The target is the ubiquitin-related modifier 1 homolog of the mosquito Culex quinquefasciatus, a small member of the ubiquitin-like family. The site is built mostly from loops, with short stretches of helix alongside. It offers a binder aliphatic side chains, several acidic groups, and exposed backbone available for hydrogen bonding.

Target sequence: MDDTIDDEVISAGSTITVEFSGGAETLFGGVREHVVPLDGSKIVLLEEMLRWLRDNLLTGDAGLFMQENTVRPGILVMINDTDWDLMGEIDYILQPGDHILFISTLHGG

Starting binder, a helical miniprotein of 78 residues: LSREERKILRAFALFLRRHRISQRALQRAGMTKREIVRALREVLEGKGGEYERAVARLLGISPEQWEEFRRNARAALR

A model of the two together, with the target as the first chain:
């Protein structure tokens, strides 16, 4: 068994899926679904992922997505089909294979 | 959570990732983030406690793994 193959398998198991809906995708180039790597110690809690999304994928006005360290009011957050309020919100521990869904309930006109 | 509490929680998250331990059992048991942090404080105090035992049982964490976590969390808090 090749060490290179083993390393690749281990690395490939450390991602999450982020999805945008309800118009939120327009803030991210119109792309609904993104694969986000859990890169070592940089993205551990959900707050860190929010900052990463803002800094790396956001193409629109950041104020329409984030307010301080959390999402703008009017954006719903689901973690694996559960409202993030039940999962710890910005303090949620991200796990490989998680699916995070952001739904904008306010639509830009 | 306070800044210190977030550092402890973050250290725990990295510990879970290193050992490929899923937190889903904690979620199914309905443990809140504050209860998890309380468990982690019990581990750092070294006195044992109801929350520490619950987390260890739900996640299958051995005493040796808790010792590793304790060292890592203390380093993160410096």
């Amino acid at each position: 068994m090749d060490d290179t193959i083993d390393d690749e398998v281990i690395s490939a198991g450390s991602t999450i899926t982020v999805e945008f809906s309800g118009g939120a995708e327009t803030l991210f180039g119109g792309v609904r679904e993104h694969v986000v790597p859990l890169d070592g110690s940089k993205i551990v809690l959900l707050e860190e992922m929010l900052r990463w999304l803002r800094d790396n994928l956001l193409t629109g006005d950041a104020g329409l997505f984030m307010q301080e360290n959390t999402v703008r009011p009017g954006i719903l957050v689901m973690i694996n089909d559960t409202d993030w309020d039940l999962m710890g919100e910005i303090d949620y521990i991200l796990q490989p294979g998680d699916h995070i869904l952001f739904i904008s309930t306010l639509h830009g006109g | 959570l306070s800044r210190e509490e977030r550092k402890i929680l973050r250290a725990f998250a990295l510990f879970l990732r290193r050992h490929r331990i899923s937190q889903r059992a904690l979620q199914r048991a309905g443990m809140t983030k504050r209860e998890i942090v309380r468990a982690l404080r019990e581990v750092l105090e070294g006195k044992g406690g109801e929350y520490e035992r619950a987390v260890a049982r739900l996640l299958g964490i051995s005493p040796e793994q808790w010792e590793e976590f304790r060292r890592n969390a203390r380093a993160a808090l410096r």

At the outset, the binder's first helix lays Leu9, Ala13 and Leu14 against a patch formed by target Val44, Leu45 and Ile93. On the same helix, Arg6 and Arg10 pair with target Asp91 and Glu48, respectively, while Arg17 hydrogen-bonds to the backbone of target Gly40 and Ile43. From the second helix, Gln23 meets target Ile93 and Gln95, and Gln27 rests on target Met87.

Each round makes one or more swaps in the working design, the best binder so far, and is judged against it. All structures and binding changes here come from a computational model, not from measurement.

The first round makes the swap Arg20→Glu in a binder loop, and predicted binding is probably reduced. The arginine only grazes target Ile10, whereas the glutamate lies against target Met1 and hydrogen-bonds to target Thr4. Within the main site, contacts shift both ways, with binder Gln23 losing its backbone hydrogen bond to target Gln95. Contacts with the target's N-terminal stretch may be poor compensation for such changes. Arg20 stays.

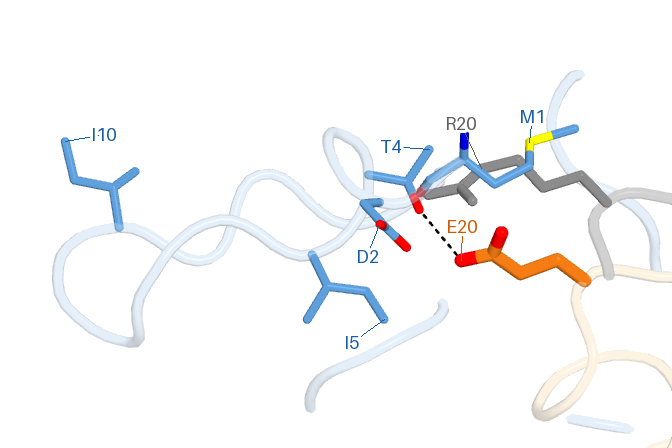
Arg20→Glu, with the old side chain in gray, the new one in orange, and target Met1, Asp2, Thr4, Ile5 and Ile10 in blue. These views use one predicted model apiece and draw its polar contacts as dashes; the discussion ignores those that don't recur across predictions.

In round two, Lys33→Met in the binder's third helix improves the modelled interface. The lysine hovers at the edge of the target surface between Met87 and Ile93, hardly engaging it. Methionine settles against target Gly88 and Asp91. A flexible, uncharged chain plausibly suits the shallow surface at a glycine, where it can lie close without having to strip water from a charged tip. Met33 joins the working design.

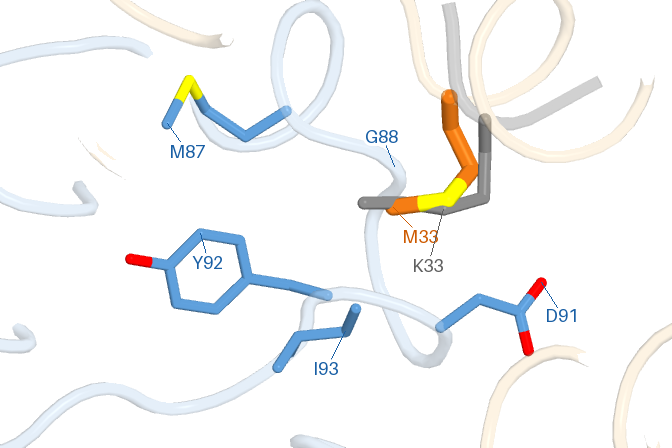
Lys33→Met beside target Met87, Gly88, Asp91, Tyr92 and Ile93.

Round three brings Arg10→Asn to the first helix, and predicted binding falls sharply. The arginine lays its stem on target Val44 and forms a salt bridge with target Glu48. Asparagine is short and neutral, so it probably cannot serve either purpose. The variant has no reliable placement on the target from which to read new contacts, and Arg10 is retained.

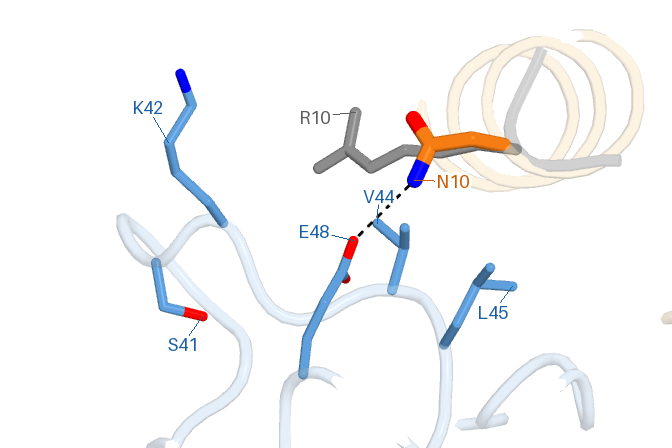
Arg10→Asn with target Ser41, Lys42, Val44, Leu45 and Glu48.

With Gln27→Val in the second helix, round four leaves predicted binding essentially unchanged. Valine leans on target Met87 just as glutamine does. This suggests that the position supplies a modest nonpolar contact for which the amide is dispensable. The working design keeps Gln27.

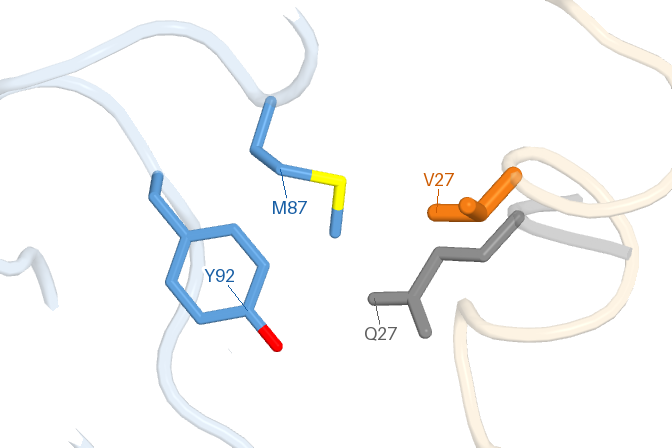
Gln27→Val next to target Met87 and Tyr92.

Round five tries Ala13→Leu in the first helix, and the variant is predicted to bind far worse. The alanine's methyl group sits directly on target Ile93, and with leucine there the binder cannot be placed with confidence. The likely cause is crowding: where a helix runs close to its partner, even a chemically compatible side chain can be too large. The swap is dropped.

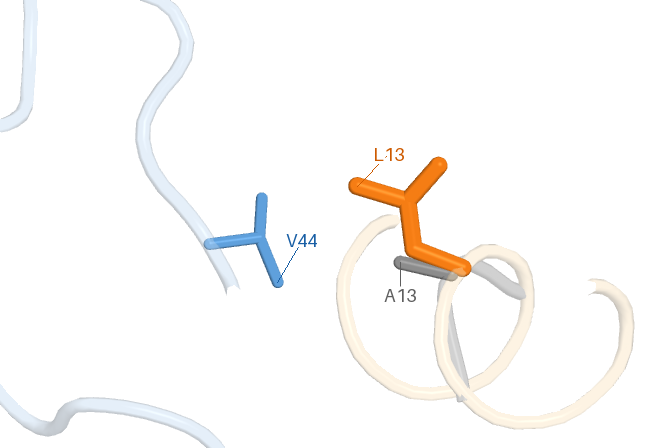
Ala13→Leu near target Val44, with the old binder overlaid on the new pose.

Round six combines Leu1→Tyr at the binder's N-terminus with Met33→Gln, and the modelled interface deteriorates greatly. Tyrosine preserves the leucine's contact with target Asp91. Glutamine trades the methionine's packing on target Gly88 and Asp91 for a hydrogen bond to the Asp91 backbone. Meanwhile, binder Leu9 loses its hold on target Leu45, Asp91 and Ile93. That lost packing may outweigh the new bond, but the blame cannot be assigned to either swap, and neither is kept.

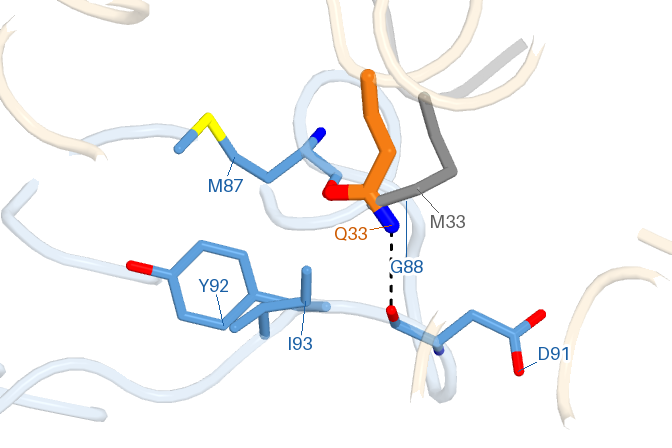
Met33→Gln with target Met87, Gly88, Asp91, Tyr92 and Ile93.

In round seven, Ala13→Gln and Gln23→Ala together are predicted to diminish binding severely. The first puts a longer, polar chain where a methyl group meets target Ile93. The second removes a side chain that hydrogen-bonds to the backbone of that isoleucine and lies against both it and target Gln95. No dependable bound arrangement emerges. Crowding, lost contacts or both could be responsible, and the pair is discarded.

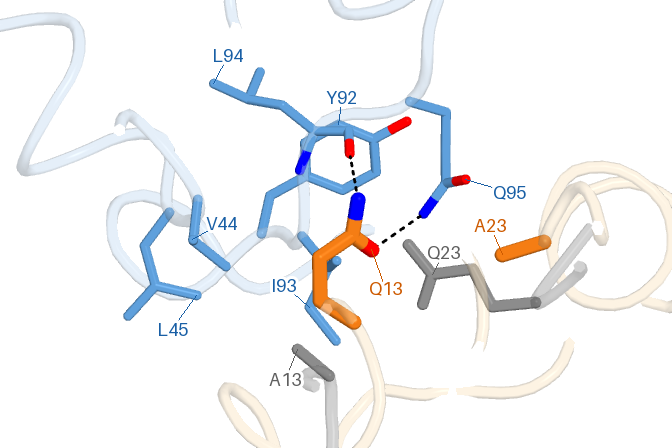
Ala13→Gln and Gln23→Ala with target Val44, Leu45, Ile93 and Gln95 among the residues shown.

Round eight introduces Gln27→Phe, and predicted binding is slightly reduced. Where glutamine touches target Met87, the ring also reaches target Gly88 and Asp91, but the binder now sits differently on the target. A side chain can thus gain contacts without benefiting the complex, perhaps because making room for it displaces the rest. Gln27 remains.

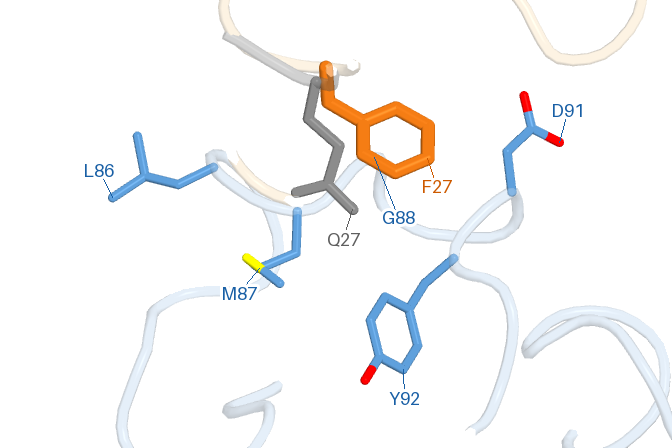
Gln27→Phe near target Met87, Gly88 and Asp91, with the old binder superimposed on the new pose.

Gln23→Leu, in round nine, gives a binder that is predicted to bind worse. Leucine still touches target Ile93, and its main chain still hydrogen-bonds to target Gln95. Its side chain, however, cannot bond to the Ile93 backbone and no longer rests on Gln95. Farther off, the salt bridge from binder Arg6 to target Asp91 disappears. A purely nonpolar group seems a poor match for this partly polar edge of the site, and Gln23 is kept.

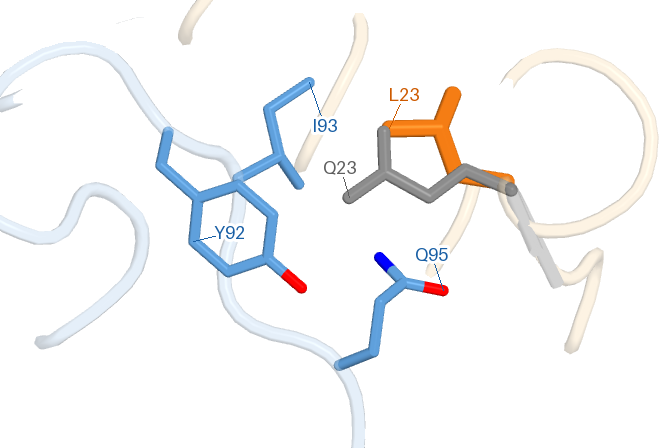
Gln23→Leu beside target Tyr92, Ile93 and Gln95.

Round ten makes the swap Met33→Ala, and the modelled interface deteriorates. Methionine covers target Gly88 and Asp91, while alanine scarcely reaches the aspartate. Salt bridges from binder Arg6 to target Asp91 and from binder Arg24 to target Asp98 are also lost. The methionine's advantage therefore appears to involve its reach as well as its lack of charge, and it stays.

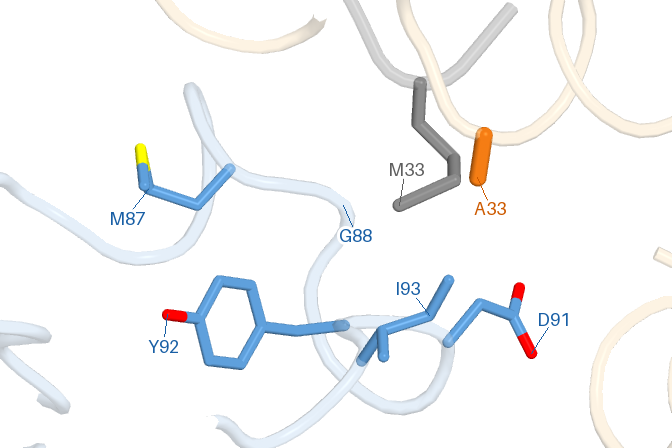
Met33→Ala alongside target Met87, Gly88, Asp91, Tyr92 and Ile93.

In round eleven, Arg10→Met is predicted to diminish binding greatly. Methionine could in principle imitate the arginine's stem on target Val44, but it cannot form the salt bridge to target Glu48. As with asparagine, the binder finds no convincing position. That both a polar and a nonpolar neutral residue fare so badly points to the charged guanidinium group as the important feature. Arg10 is again retained.

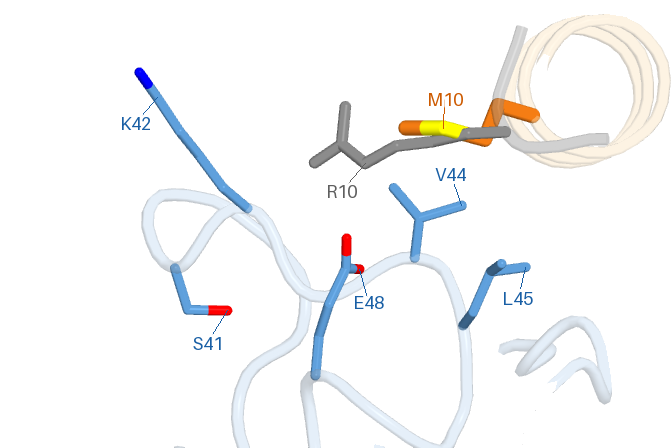
Arg10→Met with target Ser41, Lys42, Val44, Leu45 and Glu48.

Round twelve places Gly48→Glu in a binder loop, and predicted binding is slightly improved. Neither residue makes lasting contact with the target. Elsewhere, binder Leu14 comes to rest on target Ser41 and binder Arg17 on target Val44, but the contacts do not explain how the swap produces its small gain. The glutamate is carried forward.

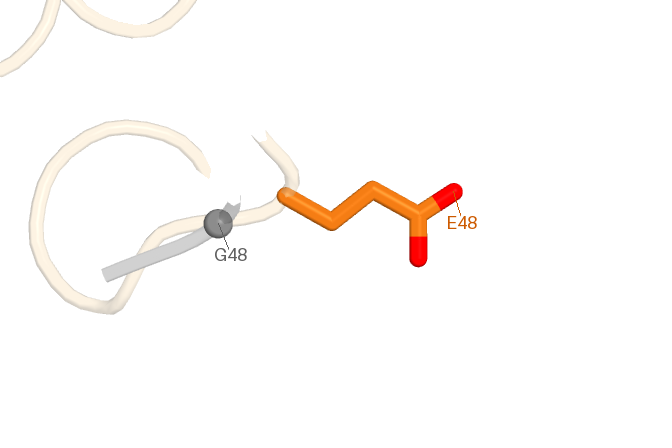
Gly48→Glu in the binder, with no target residue near enough to be shown.

Round thirteen pairs Leu1→Met with Gln23→Asn, and predicted binding is about the same. Methionine takes over the leucine's contact with target Asp91. Asparagine gives up the glutamine's contacts with target Ile93, but keeps those with target Gln95 and adds a side-chain hydrogen bond to it. The bond to the Ile93 backbone may therefore be replaceable when an amide finds another partner, although the two swaps could also offset each other. Neither is adopted.

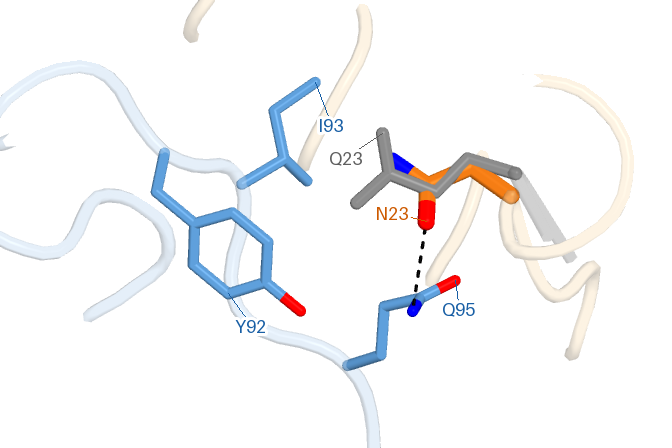
Gln23→Asn beside target Tyr92, Ile93 and Gln95.

Round fourteen applies Gln27→Phe to the working design that now carries Gly48→Glu, and the variant is predicted to bind far worse. The ring touches target Gly88 in addition to the glutamine's partner, Met87, and once more the binder shifts to a different placement. Both phenylalanine rounds suggest that this position accommodates a ring poorly, though the contacts do not explain why the penalty is so much larger here. Gln27 stays.

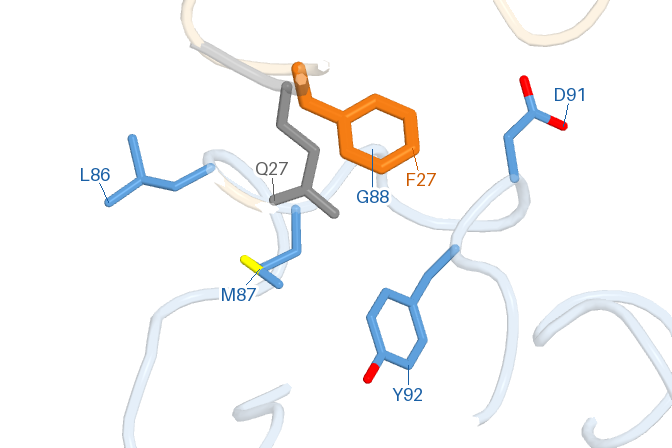
Gln27→Phe with target Leu86, Met87, Gly88, Asp91 and Tyr92, the old binder laid over the new pose.

With Arg6→Ser in the first helix, round fifteen sees predicted binding reduced. In the working design, this arginine forms salt bridges with target Glu47 and Asp91 and lies against the latter. Serine only brushes target Leu45 and Asp91. A long, positively charged chain is apparently what it takes to engage these acidic groups, so Arg6 is kept.

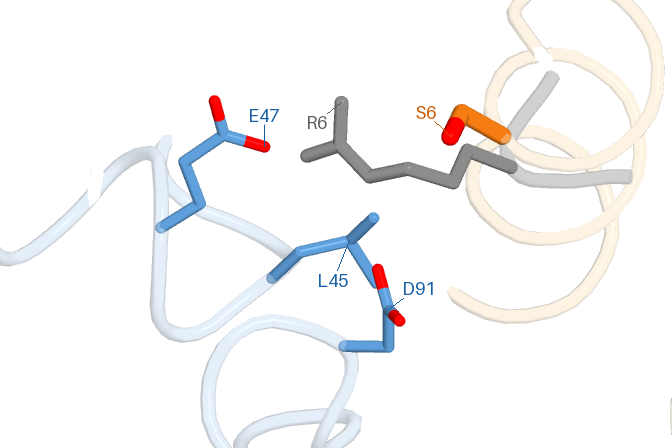
Arg6→Ser near target Leu45, Glu47 and Asp91.

In round sixteen the swap is Leu9→Val, also in the first helix, and the modelled interface deteriorates. Leucine spans target Leu45, Asp91 and Ile93, whereas valine reaches only Ile93. Both residues are hydrophobic, so the difference probably lies in length and shape, with valine's weaker preference for helices a possible further cost. Leu9 remains.

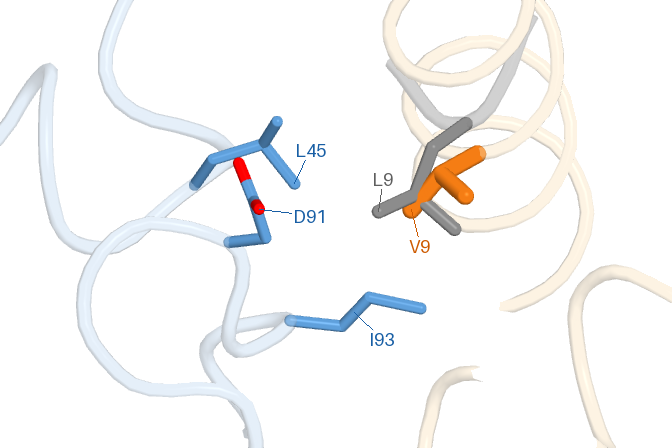
Leu9→Val with target Leu45, Asp91 and Ile93.

Round seventeen joins Leu1→Met with Ala13→Gly, and the pair is predicted to boost binding greatly. Methionine, like leucine, lies on target Asp91. Glycine gives up the alanine's packing on target Ile93 and only skims that residue and target Val44, while binder Gln23 also stops packing against Ile93. These contacts do not account for the gain. Removing the methyl group may let the helix seat more comfortably, but this round alone cannot separate the two swaps. Both enter the working design.

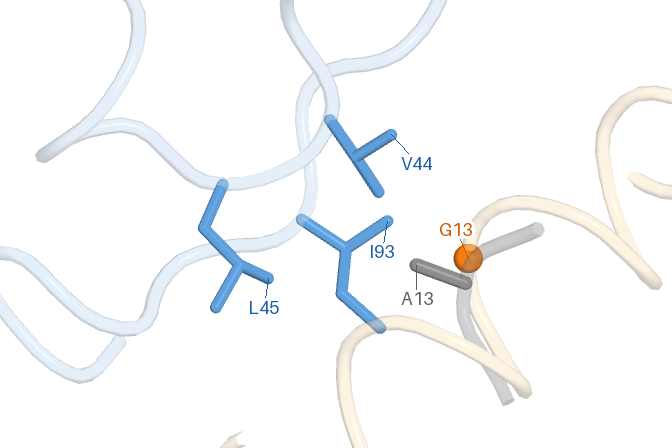
Ala13→Gly facing target Val44, Leu45 and Ile93.

Round eighteen makes the swap Gly13→Ala with binder Met1 left in place, and predicted binding is reduced. The methyl group again meets target Ile93, as do binder Phe12 and Gln23. However, binder Arg10 loses contact with target Leu45 and moves its hydrogen bond from the backbone of target Ser41 to that of Lys42, and binder Leu14 leaves Ser41. This single swap shows that glycine itself contributes to the predicted gain. Taken with the leucine and glutamine variants, it suggests that even a little bulk here disturbs the seating of the helix. Gly13 stays.

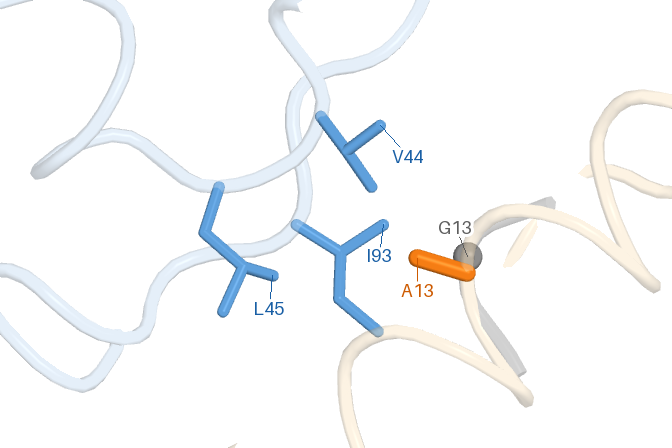
Gly13→Ala facing target Val44, Leu45 and Ile93.

The best design overall is the one from round seventeen, carrying Leu1→Met, Ala13→Gly, Lys33→Met and Gly48→Glu. It is predicted to bind far better than the starting binder, and its interface is modelled with confidence.

Final sequence: MSREERKILRAFGLFLRRHRISQRALQRAGMTMREIVRALREVLEGKEGEYERAVARLLGISPEQWEEFRRNARAALR

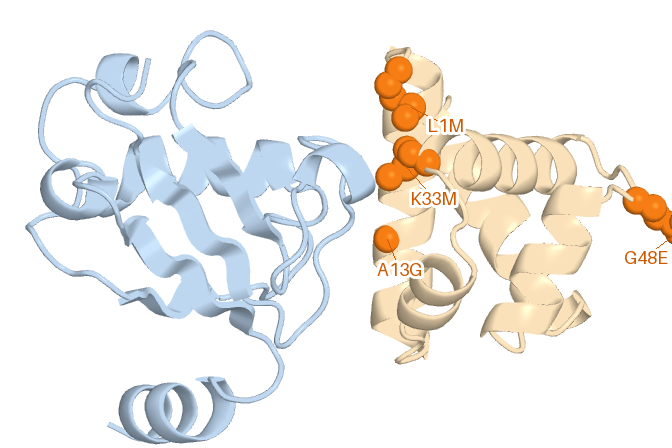
The whole final complex, with the target in pale blue, the binder in pale orange, and the side chains that differ from the start as orange spheres.

Against this target, the predictions favor a first helix that combines close nonpolar packing with long, positively charged side chains. Binder Arg10, which lies across target Val44 and Leu45 and pairs with target Glu48, tolerates neither neutral replacement tried. Binder Arg6 supplies the charge for target Asp91, and binder Leu9 has the reach to span target Leu45 and Ile93. Position 13 of the same helix does best with glycine. Binder Leu14 and Arg17 engage the target loop from Leu38 to Val44 through packing and, for the arginine, hydrogen bonds to backbone, although neither is tested by a swap.

Beyond that helix, the predictions favor an amide at binder position 23 beside target Gln95, a moderately sized residue such as glutamine or valine at 27 against target Met87, and methionine at 33 over target Gly88. Binder Ser22 and Arg24 add untested polar links to target Gln95 and Asp98. Glutamate at binder position 48 brings a slight, apparently indirect benefit, while the separate value of binder Met1 is unresolved. The changes to avoid in the binder are removing the charge at 6 or 10, shortening the side chain at 9 or 33, placing leucine at 23 or an aromatic ring at 27, and adding bulk at 13.